The target was the transcription and mRNA export factor ENY2.

Target sequence: MQPKVLLKELLRTRLIECGWRDQLKVQCKEVVREKGLENVTVDDLVTVITPKGRALVPDSVKKELLQRIKTFLAQQTNL

Starting minibinder: NSIKELINIIVEAIKRIMVNVMVSVIADNEAAQEPSGESLAERKARIRRELLANPDMQEIFQSLEETVANDKEFQAELERELQ

Backbone model:
């Protein structure tokens, strides 16, 4: 009956619009500066930044993600 | 076209970082509540597959591409770094 919270709206409001994306952009810029344009790869950025990205998510956002994503993923399986 | 290529690298990295963070948060919570014979690596792979099968993720990826690629302020910052 009640519409489920769309995953895209949760991610947009809690990670993209609340500054998390912007913090990741800053981290990306710093890694590019350290390694140089010709040396940086996607894997370099992911490896260095993923732990920082997790640490930047507030605990309240982690709790909300867990509640909504687990419910949403269960609905995707339908069985 | 070094700036365009760099923007594409950053966009792809941010997409992967987002998925990795979501997978790790969900997997750690599942492991705390449902210890099982499934290894941590197997649990993360399953969660990643389920998450990426969600069409909302494709819309989020497109939003990240748009907001990073069209961010003129960010592009100017990158150009200054490359001077």

Every structure and every change in binding described here came from computation, and none was measured.

## Variant 1: D56I, I60W

We begin in the binder's third helix, with the starting design as the reference. D56I removed an aspartate that hydrogen-bonded to the backbone of target Leu7 and touched Lys8. I60W enlarged an isoleucine resting on the target's Lys8, Leu11 and Ile16.

Predicted binding was sharply reduced, and no reliable bound arrangement emerged. Tryptophan may have been too bulky, or the hydrogen bond may have been missed, but the two effects could not be separated.

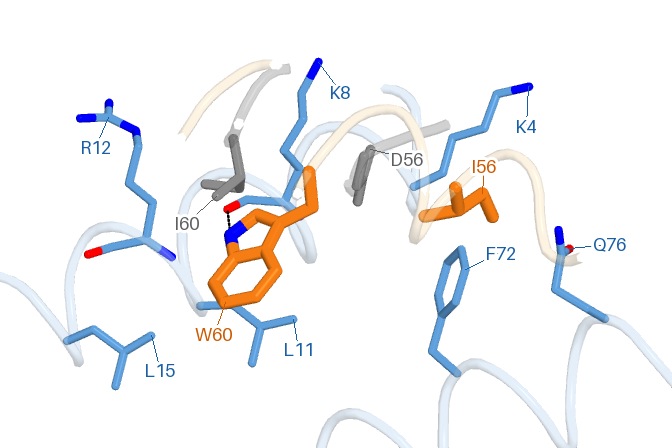
I60W and D56I, with old side chains in gray, new ones in orange, and target residues including Lys8, Leu11 and Phe72 in blue. In every panel, a dashed line is a polar contact in that particular model; the text follows the consensus of the predictions, so the two can differ.

## Variant 2: L6Y, D56N, E59I

Binder Leu6 lay against the target's Val32 and Leu37, Asp56 against its Leu7 and Lys8, and Glu59 formed a salt bridge with that lysine. They became tyrosine, asparagine and isoleucine.

This variant came out far behind in the prediction and could not be placed with confidence. Removing two negative charges beside a target lysine was one plausible cause, although the tyrosine could also have contributed.

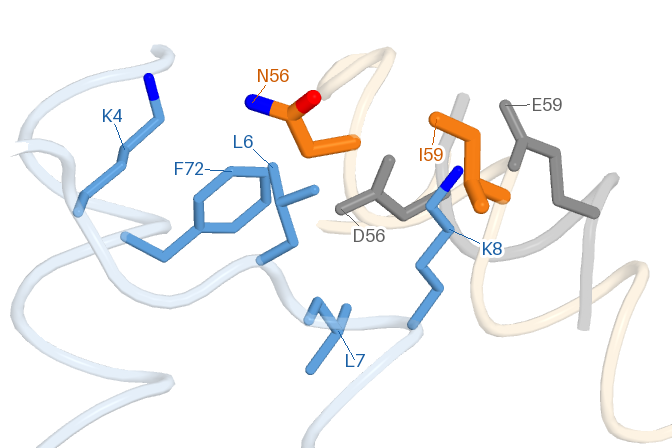
D56N and E59I laid onto the earlier design's pose, near target Lys4, Leu7 and Lys8.

## Variant 3: A13M, V21I, E77R

Two mutations enlarged residues in the binder's first helix: Ala13, which touched target Leu45, and Val21, which lay over target Gly53 and Arg54. E77R reversed the charge of a glutamate paired with target Lys29.

The modelled interface deteriorated badly, leaving no trustworthy contacts to inspect. Crowding under the helix and repulsion from the lysine were both reasonable suspects.

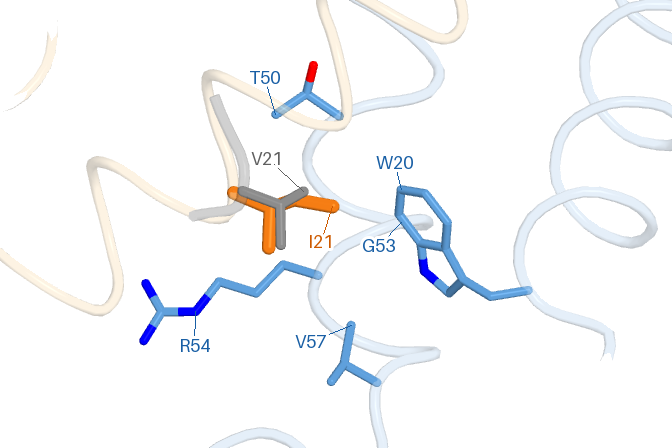
V21I laid onto the earlier design's pose, beside target Trp20, Gly53 and Arg54.

## Variant 4: E12F, V25Y, M57W

Here three binder residues became aromatic. Glu12 had touched target Val42, Val25 had met the target's Arg54, Lys62 and Leu66, and Met57 its Leu7 and Leu11.

Predicted binding was essentially unchanged, so the reference stayed. All three rings kept the old partners. The tyrosine also reached target Val57 and hydrogen-bonded to the Arg54 backbone, and the tryptophan reached target Ile69, while binder Met22 lost target Leu11. These sites apparently had room for rings, but the added contacts brought no net benefit.

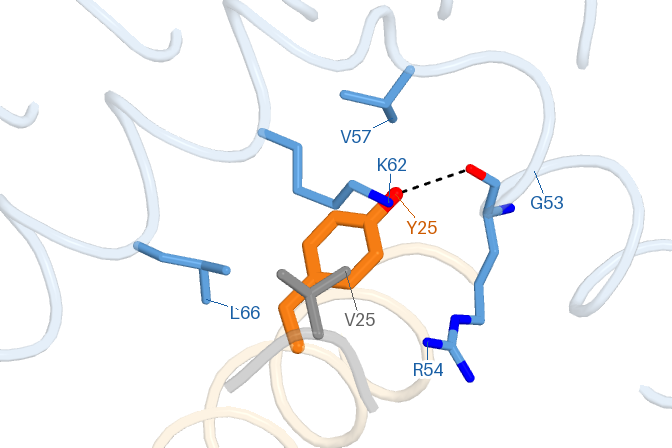
V25Y among target Arg54, Val57, Lys62 and Leu66.

## Variant 5: V25E, I26F, F74V

V25E put a charge where valine had met the target's Arg54, Lys62 and Leu66. I26F enlarged its neighbor, which touched target Leu66 and Ile69, and F74V removed a ring lying on target Lys25.

The variant fell behind in the prediction. Yet the glutamate formed salt bridges with target Arg54 and Lys62, and the new phenylalanine extended to target Lys70 and Leu73. Perhaps stripping water from the glutamate cost more than its bridges repaid. Contacts also disappeared elsewhere, including binder Ser24's hydrogen bond to target Arg54.

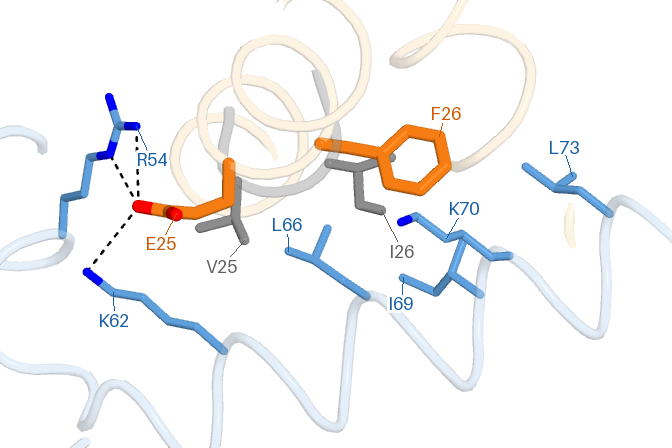
V25E and I26F with target Arg54, Lys62, Leu66, Ile69 and Leu73.

## Variant 6: S24I, R43K, E81D

S24I replaced the serine that hydrogen-bonded to target Arg54, and R43K changed a second-helix residue with no steady target contact. E81D shortened a glutamate that touched target Lys29 and paired with Arg33.

Predicted binding improved, and this variant became the reference. The isoleucine rested against target Arg54, the aspartate moved the salt bridge to target Lys29, and binder Val21 gained target Trp20. An arginine's hydrocarbon stem can suit a nonpolar neighbor, which may have helped, though no single mutation could take the credit.

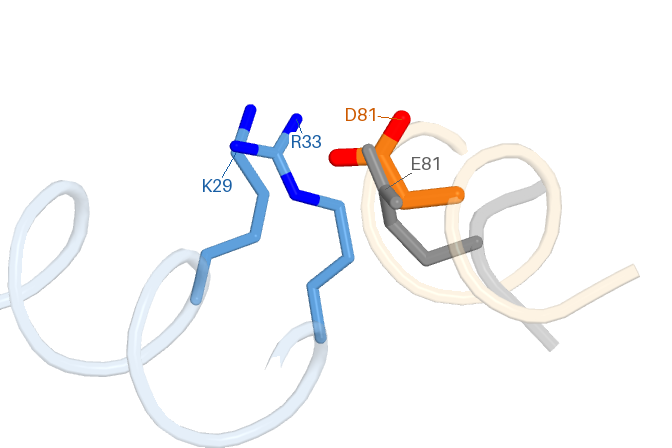
E81D beside target Lys29 and Arg33.

## Variant 7: I17T, T67A

Binder Ile17 sat in a hydrophobic patch formed by the target's Trp20, Leu24, Val46 and Ile49. It became threonine, while T67A removed a hydroxyl that hydrogen-bonded to target Arg21.

The modelled interface deteriorated. The new threonine kept target Trp20 and Ile49 and found Thr50, but lost Leu24 and Val46. The alanine touched target Arg21 without bonding to it. A smaller, more polar residue probably covered the patch less well.

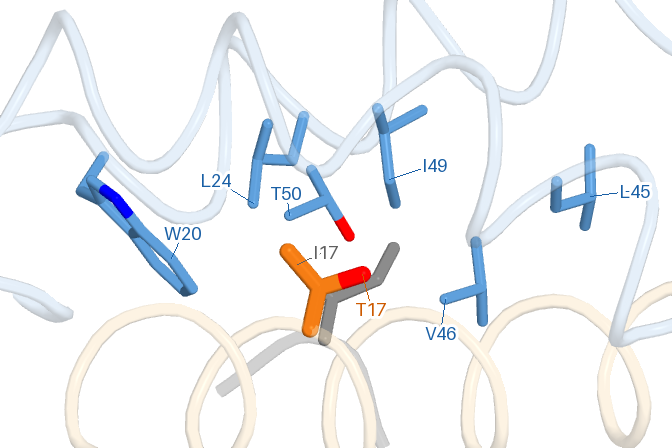
I17T surrounded by target Trp20, Leu24, Val46, Ile49 and Thr50.

## Variant 8: D56V, F74D

One aspartate left the binder and another arrived. D56V removed hydrogen bonds to the target backbone at Leu7 and Lys8, and F74D replaced the ring on target Lys25.

The prediction came out about level, and neither mutation was kept. The valine met target Phe72, while the new aspartate paired with target Lys25 but sat near the like charge of Asp22. Gains and losses may have cancelled. In this combination, at least, neither original side chain was indispensable.

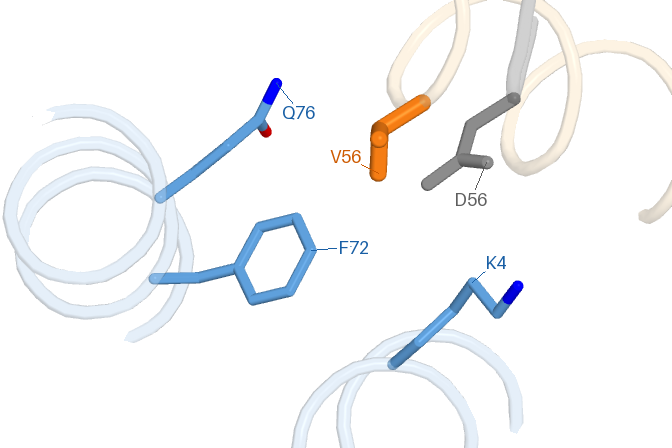
D56V near target Lys4, Phe72 and Gln76, with the old binder laid onto the new pose.

## Variant 9: L51A, L78A

Two binder leucines were trimmed to alanine. Leu51, in the second helix, had touched target Leu73, and Leu78, in the fourth, had touched target Lys29.

The pair came out ahead in the prediction and was carried into the reference. Binder Ala51 made no steady contact, Ala78 now met target Lys25, and binder Glu59 gained a salt bridge with target Lys4. Several other residues in the third and fourth helices changed partners, suggesting that less bulk let the binder settle differently.

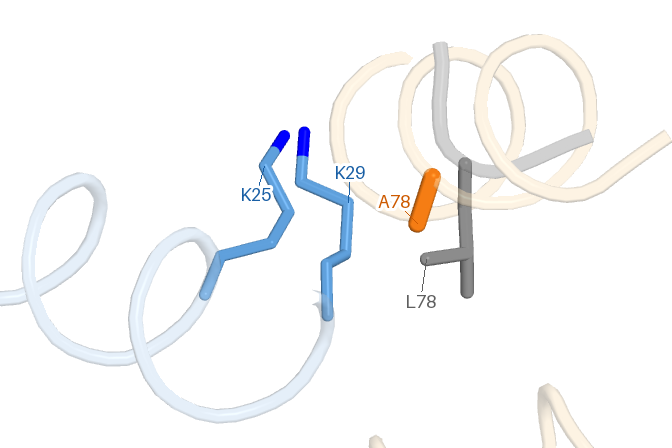
L78A beside target Lys25 and Lys29, with the old binder laid onto the new pose.

## Variant 10: I17T, E77Q

In the new reference, binder Ile17 touched the target's Leu24, Val46 and Ile49, and binder Glu77 paired with target Lys25. I17T returned, now alongside the neutralizing E77Q.

Predicted binding dropped steeply. The threonine again lost target Val46 and picked up Thr50, while the glutamine only grazed target Lys25. Poorer hydrophobic cover and a missing salt bridge probably added together.

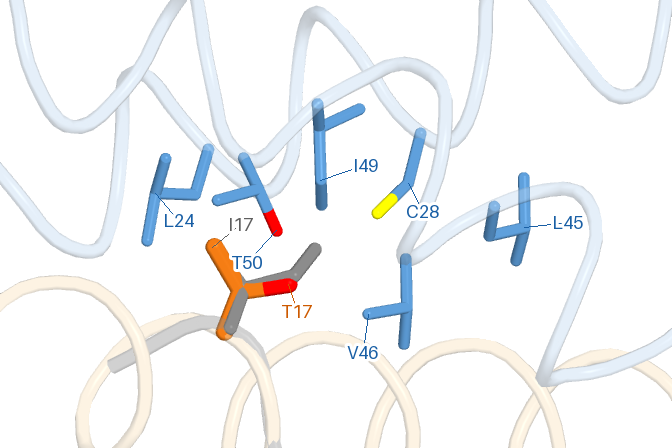
I17T with target Leu24, Val46, Ile49 and Thr50.

## Variant 11: E59N, D71L, F74M

E59N removed the charge paired with target Lys4 and Lys8, and D71L the one paired with target Arg21. F74M replaced a ring lying across the target's Arg21 and Lys25.

The result was a large predicted loss, with no dependable placement of the binder. These target residues are all basic, so giving up two acidic partners seemed a likely cause.

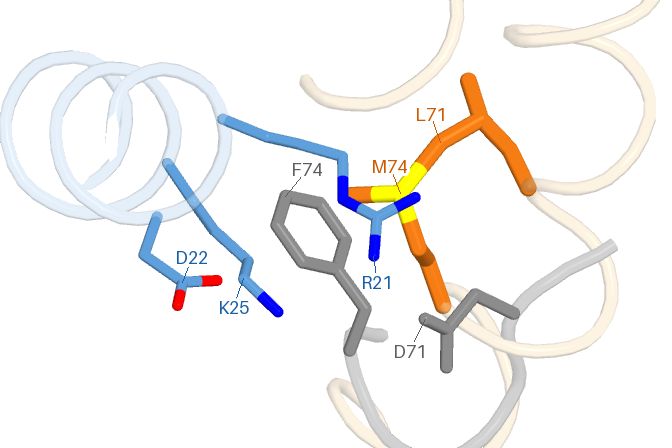
F74M and D71L near target Arg21, Asp22 and Lys25.

## Variant 12: F74Q, A78Q

Glutamine went into two sites on the binder's fourth helix. Phe74 had covered target Arg21 and Lys25, with its backbone hydrogen-bonded to the lysine, and binder Ala78 had touched that lysine too.

The modelled interface deteriorated severely, and its geometry became uncertain. Glutamine offered neither a broad nonpolar face nor a negative charge to these basic residues, and it may have crowded position 78.

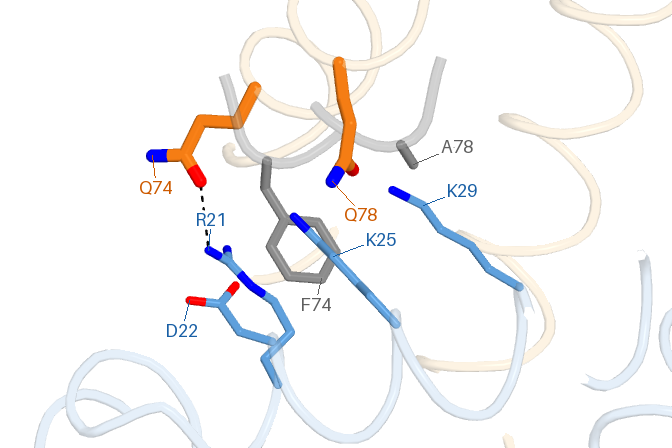
F74Q and A78Q with target Arg21, Lys25 and Lys29.

## Variant 13: I9F, I60W

Two binder isoleucines became aromatic. Ile9 had rested on the target's Thr41 and Val42, and Ile60 by now lay among its Leu7, Lys8 and Phe72.

The prediction put this variant far behind, without a convincing complex. Both variants carrying I60W had now fared badly, which hinted at limited room there, although the tryptophan was never tested alone.

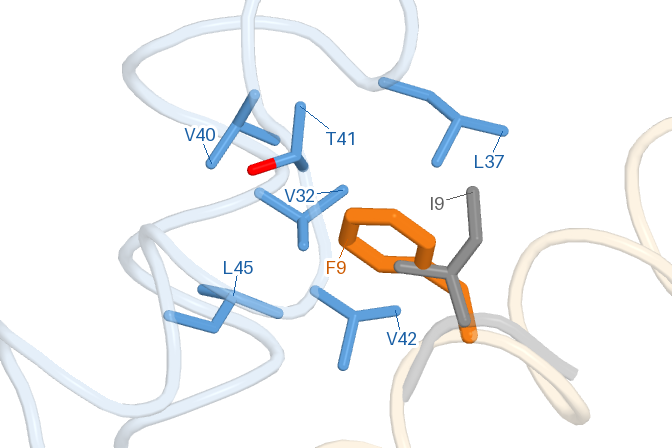
I9F among target Val32, Leu37, Thr41 and Val42.

## Variant 14: T67Q, F74Q

Binder Thr67 touched target Ile16, and its backbone hydrogen-bonded to target Arg21. It became glutamine, as did binder Phe74, the ring over target Arg21 and Lys25.

Predicted binding was greatly reduced, and the new contacts could not be established. F74Q was the common thread with variant 12, but a longer side chain at position 67 might also have fitted poorly.

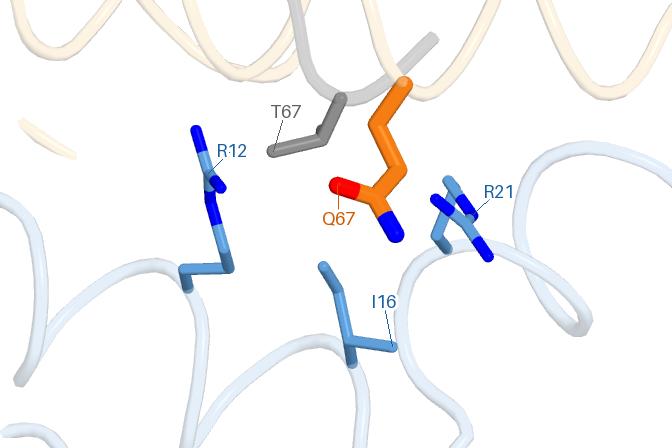
T67Q beside target Arg12, Ile16 and Arg21.

## Variant 15: I24S, P55K

I24S restored the original serine where isoleucine had leaned on target Arg54. P55K replaced a third-helix proline with no steady target contact.

This variant trailed the reference in the prediction. The serine touched target Arg54 without recovering its hydrogen bond, binder Val25 lost target Lys62, and binder Ile60 lost target Phe72. That fitted a preference for isoleucine at position 24, though losing the proline might have altered the start of the third helix.

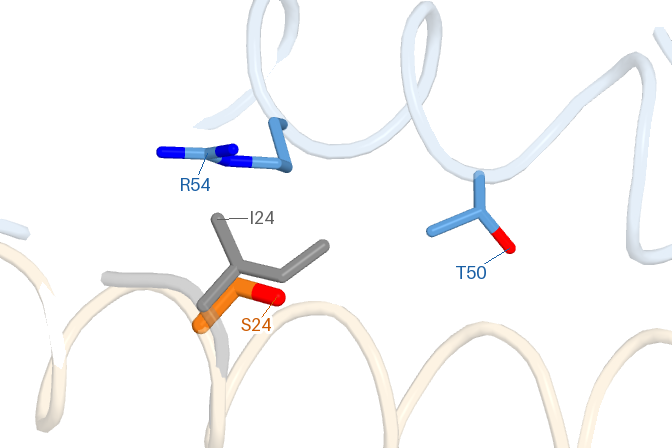
I24S next to target Thr50 and Arg54.

## Variant 16: A13V, R16H

A13V added branching to the alanine facing target Leu45. R16H replaced an arginine that lay along the target's Val42 and Val46 and formed a salt bridge with its Asp43.

Predicted binding fell a long way, and no well-defined complex remained. As in variant 3, position 13 may have lacked room for a larger residue. Histidine, shorter and mostly uncharged, was also unlikely to do both of the arginine's jobs.

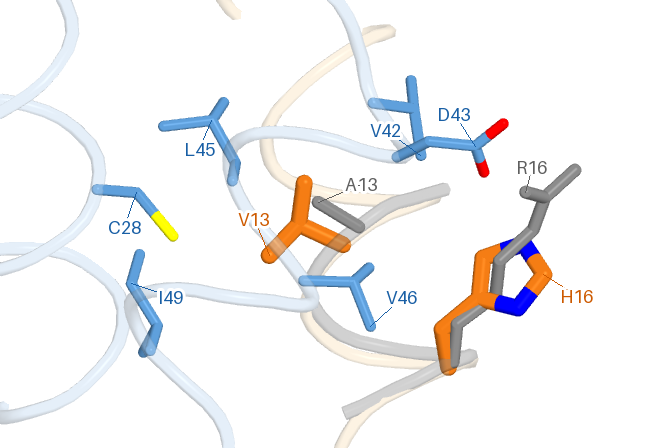
A13V and R16H with target Val42, Asp43, Leu45 and Val46.

## Variant 17: I17D, E77Q

Aspartate replaced the binder isoleucine that touched target Leu24, Val46 and Ile49, while E77Q again neutralized a partner of target Lys25.

The variant landed far behind in the prediction. Unlike variant 10, which shared E77Q, it gave no credible bound structure. That difference pointed to the cost of burying a charge in a hydrophobic patch.

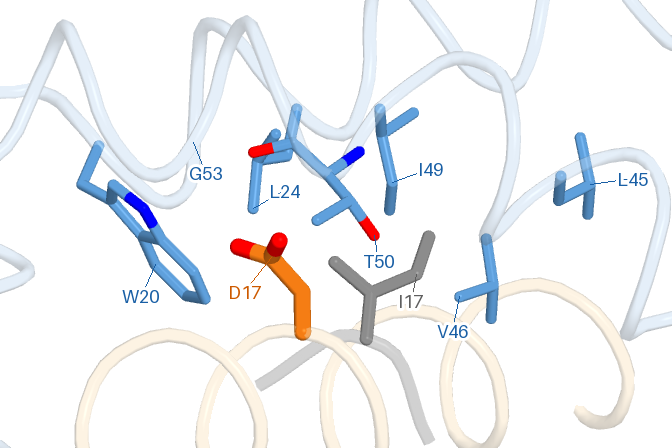
I17D amid target Trp20, Leu24, Val46 and Ile49.

## Variant 18: E12Y, V25L

E12Y placed a ring where glutamate had touched target Val42. V25L lengthened the valine lying against target Lys62 and Leu66.

The modelled interface improved, and both mutations joined the reference. The new side chains kept the same partners, while binder Asp56 gained a hydrogen bond to target Gln76. Fuller nonpolar packing was a possible reason, but the contacts did not explain why this pair helped when the rings of variant 4, in an earlier background, had not.

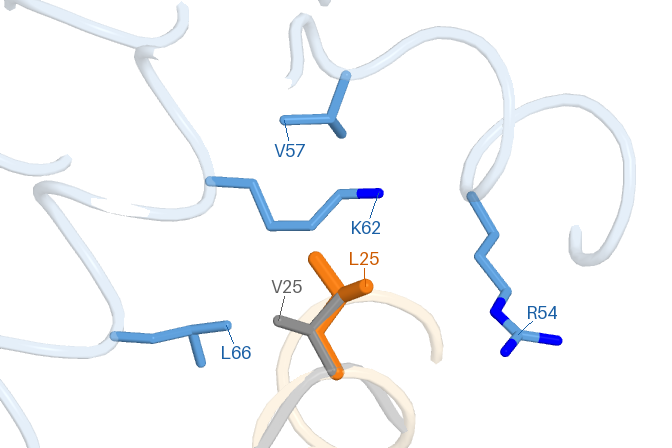
V25L with target Arg54, Val57, Lys62 and Leu66.

## What the predictions favored

Variant 18 was the best design overall, far ahead of the start in predicted binding. It carried E12Y, S24I, V25L, R43K, L51A, L78A and E81D.

Final sequence: NSIKELINIIVYAIKRIMVNVMVILIADNEAAQEPSGESLAEKKARIRREALANPDMQEIFQSLEETVANDKEFQAEAERDLQ

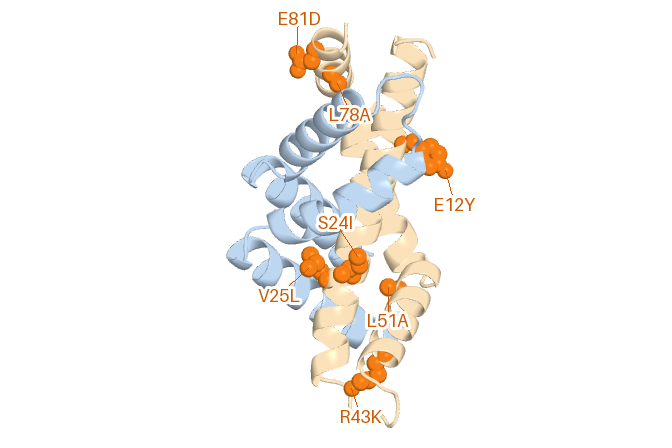
The whole final complex, with the target in pale blue, the binder in pale orange, and side chains that differ from the start as orange spheres.

So what did ENY2 want from a binder? Mutations always came in groups, so the preferences at single positions remained inferences.

Along the binder's first helix, the predictions favored a nonpolar face of carefully matched sizes. Ile17 covered the target's Leu24, Val46 and Ile49, with small residues on either side: alanine at 13 against target Leu45, and valine at 21 over target Gly53. The best design also had tyrosine at 12 on target Val42, isoleucine at 24 on target Arg54, and leucine at 25 on target Lys62 and Leu66. Binder Arg16 supplied both packing and a positive partner for target Asp43.

Across the third and fourth helices, the predictions favored acidic residues at binder positions 59, 71, 77 and 81, facing the target's Lys4, Lys8, Arg21, Lys25 and Lys29. Among those charges, isoleucine at 60, phenylalanine at 74 and alanine at 78 provided the packing.

The changes to avoid were those that accompanied predicted losses: a polar or charged residue at 17, more bulk at 13 or 60, glutamine at 74, and removal of the negative charges at 59, 71 or 77. Side chains that matched the local space and charge appeared to matter more than additional contacts.